# Tuning a nanobody against an archaeal DUF4186 protein

The surface this nanobody covers is mostly helical, with a little loop alongside. It is rich in acidic side chains, mixed with lysines, an arginine, a tyrosine and a few aliphatic residues. It belongs to our target, a DUF4186 domain-containing protein from Candidatus Pacearchaeota.

Target sequence: MDDIFNRLERSKFRSGIHLNEKEKNFVADKGMQKIGEDAYDIFDKKIRIKKDNDGKQTPWHGHSVFVAQHGTATCCRKCIEKWYKIPQNKVLDDNEIKFFLEIILRWIEKEAKN

Starting nanobody: QVQLVESGGGLVRTGGSLRLSCAASGSTFRKFNMKWYRQAPGLQREWIATIDSDGSTQYASSVEGRFTGSRENEETVYLYLNNLEPEDTAVYYCEVFDPRNIVIYWGQGTQVTVSS

Structure prediction before any mutation:
């Protein structure tokens, strides 16, 4: 896990992505347990199977998980293949989704403290 | 915590059918999104079906049209396996992801063997 965060830090594009104040307040209001529940639903419905519109299924703002997906390169299957070496046509299993949720929640916790 | 028990596996000829069941039990009553996976010898475990808490279903392309999931109640789901082929031979697992604690629960598996 620390290796992926080091790699994300070296990316000018990914390291430039942050929660804004509205998105930090969203996290504080919902609490991390609800954020995790929402993150699972998003990954299960939008990321588990590659979509025909891959690369366009994750909004840039709204839910703080969406911002985190862009910051962690988990926003689409093409990005997941590049950064995590999981083939984009592989249907994700729940071990892979669990790993991504851990990354997402760690990223959000770090951003919410800033 | 959740315990999962699969049943209904067995030996069947090509073209045959089976019904698998998965029963969840534990200290909390939760309507779970129940998933079916399978693992053939020498291969990785693969997702094949999801039965959501609202009863809606999703299937892997390899089984769509042949397998049908249904929810009996909050704790029990079925997977109907139709038109079975030898490549469907595998141990079939049910699985629940609890996103509240980010924990995965697995059943022990039930063997399905399809003979030619």
């Amino acid at each position: 896990m620390d290796d992926i965060f080091n790699r994300l830090e070296r990316s000018k594009f990914r390291s430039g992505i942050h929660l804004n104040e509205k998105e930090k307040n969203f996290v504080a209001d919902k609490g991390m347990q609800k954020i995790g529940e929402d993150a699972y639903d998003i990954f299960d419905k939008k990321i588990r199977i590659k979509k025909d519109n891959d690369g366009k299924q994750t909004p840039w703002h709204g839910h703080s998980v969406f911002v985190a997906q862009h910051g962690t390169a988990t926003c689409c299957r093409k990005c997941i293949e590049k950064w995590y070496k999981i083939p984009q046509n592989k249907v994700l299993d729940d071990n892979e989704i669990k790993f991504f949720l851990e990354i997402i929640l760690r990223w959000i916790e770090k951003e919410a403290k800033n | 915590q959740v315990q999962l028990v699969e049943s209904g596996g067995g030996l069947v000829r090509t073209g045959g059918s089976l019904r698998l069941s998965c029963a969840a039990s534990g200290s909390t009553f939760r309507k779970f999104n129940m998933k079916w996976y399978r693992q053939a010898p020498g291969l990785q475990r693969e997702w094949i079906a999801t039965i959501d808490s609202d009863g809606s279903t999703q299937y892997a392309s390899s089984v769509e049209g042949r397998f049908t999931g249904s929810r009996e109640n909050e704790e029990t789901v079925y997977l109907y396996l139709n038109n079975l082929e030898p490549e469907d031979t595998a141990v079939y697992y049910c699985e629940v992801f609890d996103p509240r604690n980010i924990v995965i629960y697995w059943g022990q598996g039930t063997q399905v063997t399809v003979s030619s």

Numbering runs sequentially along each chain and follows no antibody scheme. All structures and outcomes here come from computational prediction, with no assay behind them. Each candidate adds mutations to the reference, the best design so far, and is compared with it. The nanobody's binding loops are CDR1, CDR2 and CDR3.

1. Q: What does F97W in CDR3 do? A: Predicted binding is far weaker, and the starting design remains the reference. F97 nestles against the target's Y40, D94, K98 and L101, whereas the tryptophan version cannot be placed on the target with confidence. The larger double ring probably does not fit among those neighbours.

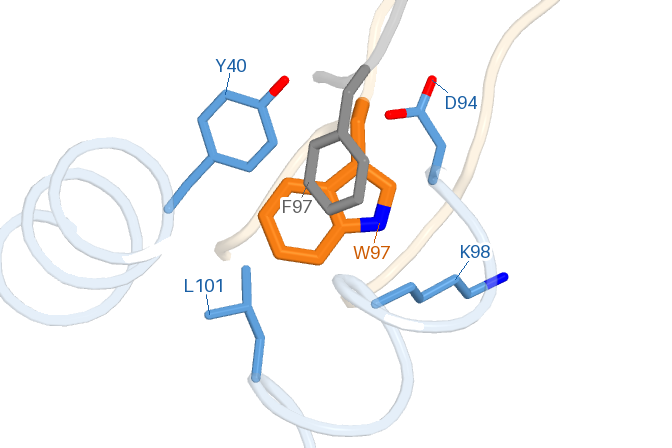
F97W, with the old side chain in gray, the new one in orange, and target residues Y40, D94, K98 and L101 in blue. Each close-up shows one of several predicted models, with close polar atoms joined by dashes; only those that persist from model to model count as bonds in the text.

2. Q: How do F97M and P99Q fare together in CDR3? A: The candidate ranks far lower and is dropped. In the reference, P99 rests against target E37 and Y40, and F97 also leans on that tyrosine. With both replaced by flexible side chains, no reliable complex emerges, and this candidate alone cannot tell us which mutation is responsible.

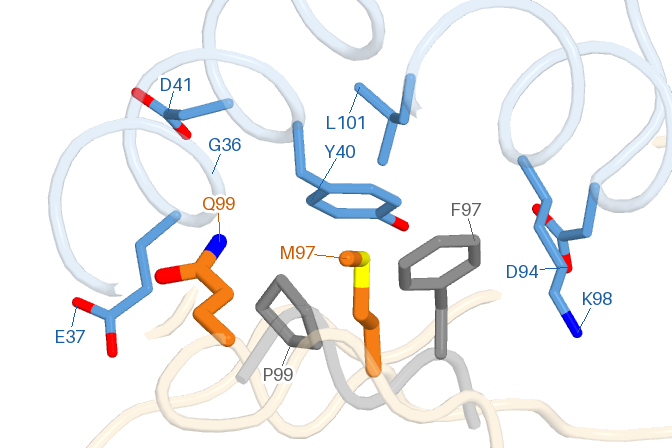
F97M and P99Q among target residues including E37, Y40, D94, K98 and L101.

3. Q: What about Q58W in CDR2? A: It underperforms in silico, so Q58 stays. The glutamine only grazes target I49, and tryptophan finds no lasting contact despite its size. Binder D52 also loses its proximity to the similarly charged target D44, which should if anything help, so the contacts do not explain the decline.

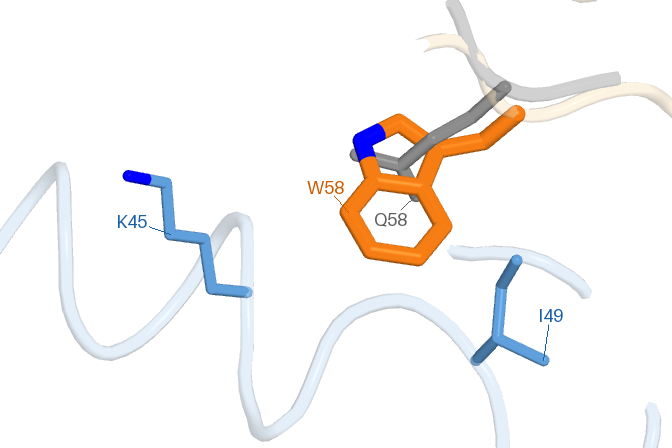
Q58W near target residues K45 and I49.

4. Q: Does E95D, a shorter acid in CDR3, make a difference? A: Predicted binding is essentially unchanged, and the reference keeps E95. Either acid touches target D94, putting two negative charges close together. Binder D52 is again no longer near target D44. Position 95 seems to tolerate a small change in length.

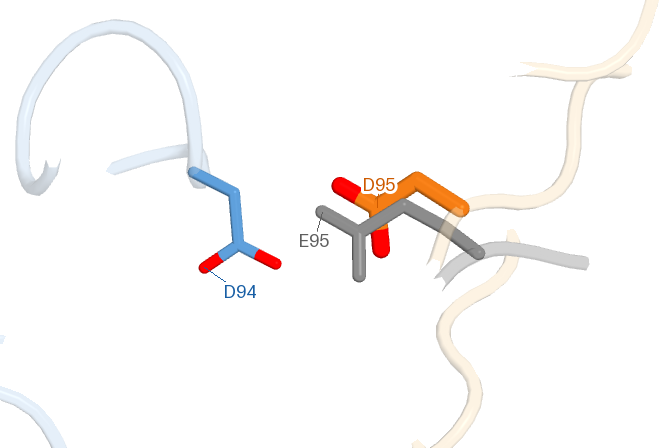
E95D beside target residue D94.

5. Q: What happens with D52F in CDR2? A: This mutation is expected to enhance affinity, and it enters the reference. D52 sits near the negative target D44, while F52 lies against both D44 and K45. Salt bridges form from binder K35 to target D44 and from binder D54 to target K45. The ring's fit and these pairings apparently outweigh the losses: binder Y37 lets go of target D93 and D94, and binder I104 of target K98.

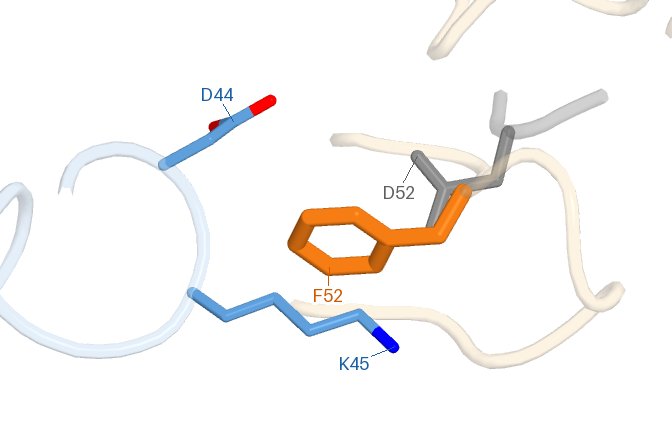
D52F with target residues D44 and K45.

6. Q: How does E95Y in CDR3 compare? A: It ranks far below the reference and is set aside. Tyrosine removes the negative charge beside target D94, which looks attractive on paper, yet the prediction no longer settles on a trustworthy binding mode. There may be too little room here for an aromatic ring.

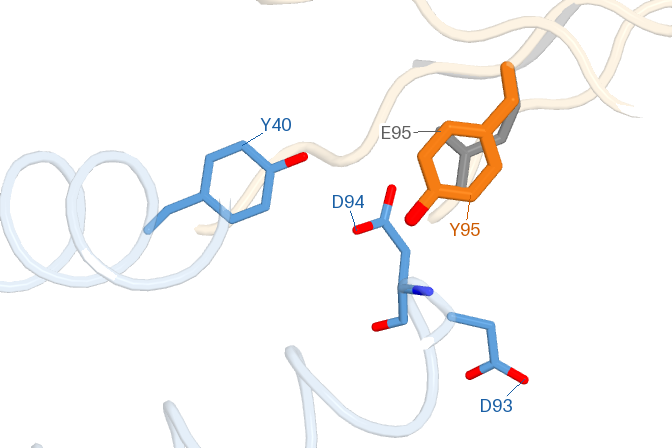
E95Y laid onto the reference pose, with target residues Y40, D93 and D94.

7. Q: What is the effect of R30G in CDR1? A: It is predicted to diminish binding, so R30 is retained. In the current reference, the arginine forms a salt bridge with target E37. Glycine has no side chain and makes no consistent contact. The missing charge pair is a plausible cause, as is a more flexible loop.

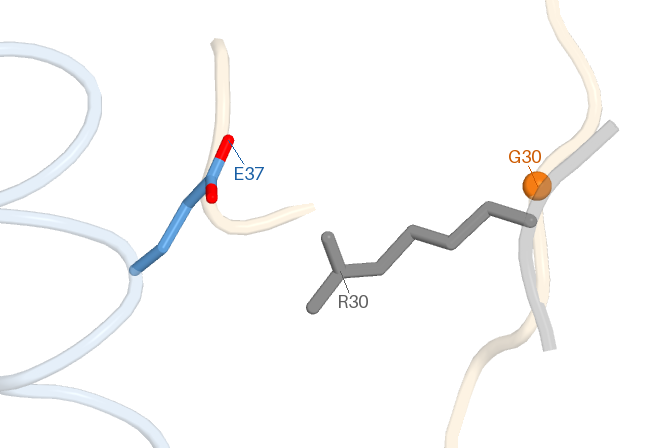
R30G and target residue E37.

8. Q: And N33Y, in the same loop? A: The candidate underperforms badly in silico and is discarded. N33 hydrogen-bonds to target D44, but with tyrosine the nanobody's placement becomes uncertain. Although tyrosine can also donate a hydrogen bond, its hydroxyl sits much farther from the backbone, so the compact amide probably suits this spacing better.

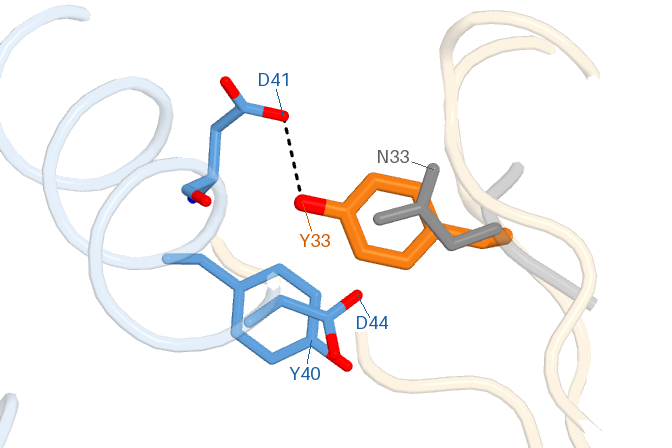
N33Y with target residues Y40, D41 and D44.

9. Q: Where does F52L in CDR2 land? A: It ranks much lower, and F52 stays. Phenylalanine covers target D44 and K45, whereas leucine merely brushes D44. The salt bridges from binder K35 and D54 to those residues disappear, though binder I104 regains target K98. Leucine is uncharged too, which suggests that the benefit of D52F depends on the broad, flat ring and goes beyond removing an acid.

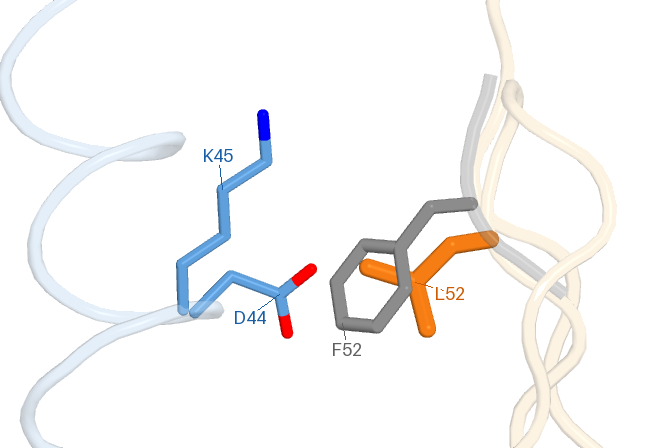
F52L next to target residues D44 and K45.

10. Q: What comes of F97S in CDR3? A: A large drop in affinity is expected, and the reference stands. Phenylalanine's contacts with target Y40, D94, K98 and L101 give way to a complex too uncertain to interpret. Small, polar serine presumably cannot supply the nonpolar surface that this site needs.

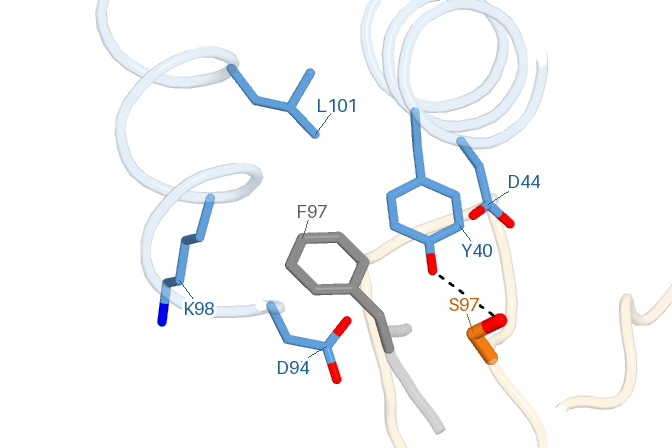
F97S with target residues Y40, D44, D94, K98 and L101.

11. Q: What does the charge reversal E95K do in CDR3? A: Predicted binding is much weaker, so E95 remains. Lysine could in principle pair with target D94, which the glutamate touches, but no credible bound arrangement appears. With aspartate tolerated and both tyrosine and lysine disfavored, size or local structure may matter more here than the nearest target charge.

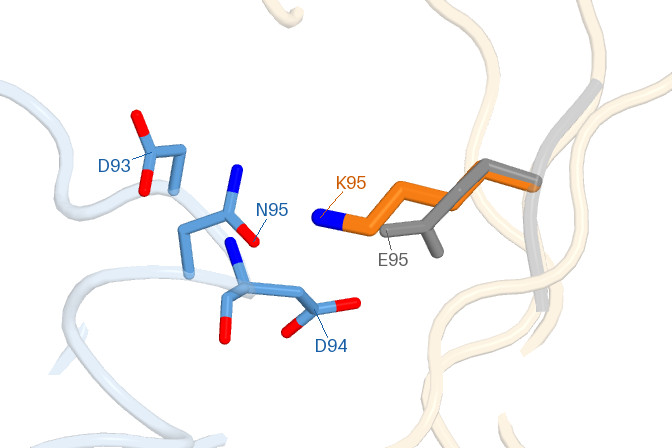
E95K superimposed on the reference pose, with target residues D93, D94 and N95.

12. Q: How does K35Q in CDR1 fare alongside F97L in CDR3? A: The pair outperforms the reference by a wide margin in silico, and both mutations carry forward. K35 forms salt bridges with target D44 and D94 but sits close to the positive R48. Neutral Q35 keeps the hydrogen bond to target Y40 and makes one to D44, without that repulsion. L97 holds on to target Y40, D94 and K98 while giving up L101. Elsewhere, binder N33 gains contact with target Y40 and a hydrogen bond to D41, binder Y37 recovers its hydrogen bond to the target's D94 backbone, and binder Q58 leaves target I49. This comparison cannot divide the credit between the mutations.

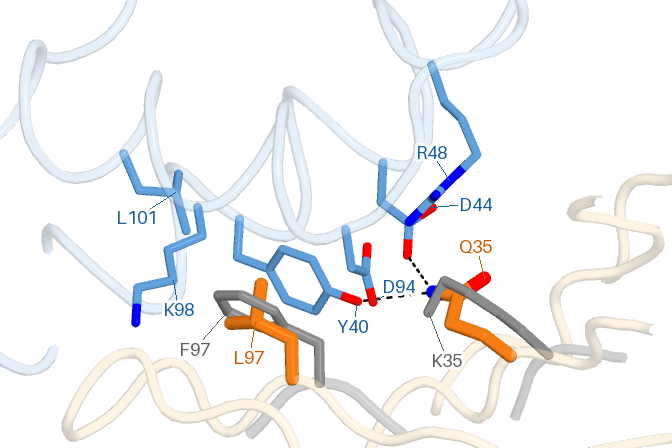
K35Q and F97L with target residues Y40, D44, R48, D94, K98 and L101.

13. Q: Does I102L, a swap between isomers in CDR3, matter? A: It is predicted to boost binding and joins the reference. Both residues touch target K98 and L101 and make a backbone hydrogen bond to K98, but leucine also reaches E102. Meanwhile, binder R100 settles against target E37, and binder R30 loses its salt bridge there. Branching farther from the backbone may let leucine cover more of the helix.

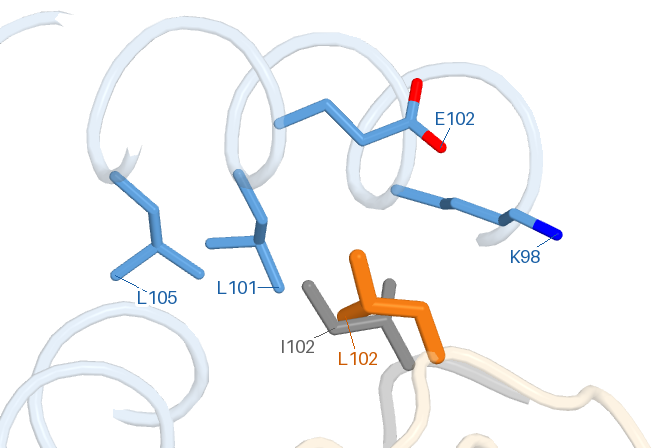
I102L alongside target residues K98, L101, E102 and L105.

14. Q: What does P99Q in CDR3 do on its own? A: It is expected to reduce affinity sharply, and P99 is kept. Proline sits against target E37 and Y40, while the glutamine version has no dependable docked position. The proline ring probably both fits this surface and holds the loop in shape. P99Q could therefore account for the second candidate's result, leaving the effect of F97M unknown.

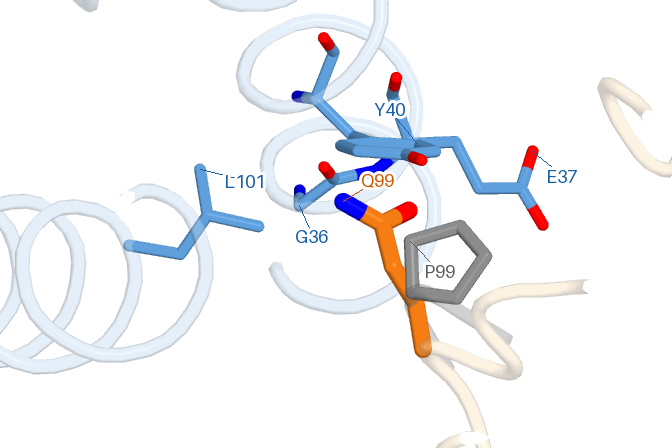
P99Q laid onto the reference pose, with target residues G36, E37, Y40 and L101.

15. Q: How about L97I in CDR3? A: This candidate ranks lower, so L97 stays. Isoleucine preserves the contacts with target Y40 and K98 but loses the one with D94. Since the two side chains are the same size, shape is the likely difference.

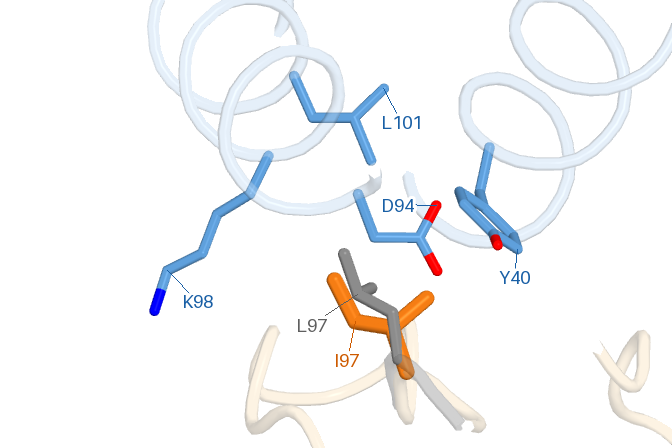
L97I among target residues Y40, D94, K98 and L101.

16. Q: What happens when Q35K returns lysine to CDR1? A: Predicted binding is weaker, and Q35 is retained. Lysine keeps the hydrogen bond to target Y40 and forms salt bridges with D44 and D94, but again lies near R48. Binder Y37 loses target D93, and binder Q58 shifts its hydrogen bonding from target D44 to the K45 backbone. Glutamine thus appears to help in its own right, perhaps by avoiding repulsion and the cost of partly burying a charge.

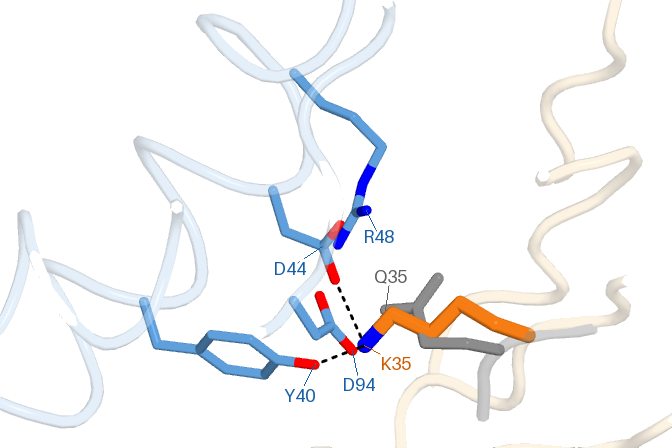
Q35K with target residues Y40, D44, R48 and D94.

The best design overall carries K35Q, D52F, F97L and I102L. It ranks far higher than the starting nanobody, and its interface is predicted with confidence.

Final sequence: QVQLVESGGGLVRTGGSLRLSCAASGSTFRKFNMQWYRQAPGLQREWIATIFSDGSTQYASSVEGRFTGSRENEETVYLYLNNLEPEDTAVYYCEVLDPRNLVIYWGQGTQVTVSS

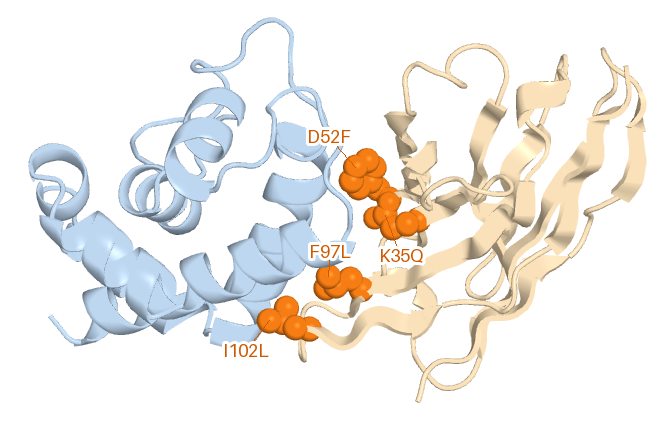
The whole final complex, with the target in pale blue, the binder in pale orange and the side chains that differ from the start as orange spheres.

Against this target, the predictions favor neutral amides and well-fitted nonpolar side chains at the heart of the interface. Binder N33 and Q35 together hydrogen-bond to target Y40, D41 and D44, and binder Q58 also bonds to D44. An aromatic ring at binder position 52 covers target D44 and K45. From the framework, Y37 meets target D93 and D94, while W47 lies against target R48, I49 and V91.

In CDR3, they favor proline at 99 against target E37 and Y40, leucine at 102 along target K98, L101 and E102, and an acid at 95 despite the neighbouring target D94. Position 97 suits a hydrophobic residue of moderate size, with leucine preferred to isoleucine.

The predictions argue against tryptophan or serine at binder position 97, glutamine at 99, leucine at 52, glycine at 30, and the bulky aromatics tried at 33, 58 and 95. They also discourage matching charges by eye: acidic as this surface is, lysine ranks below glutamine at 35 and far below glutamate at 95.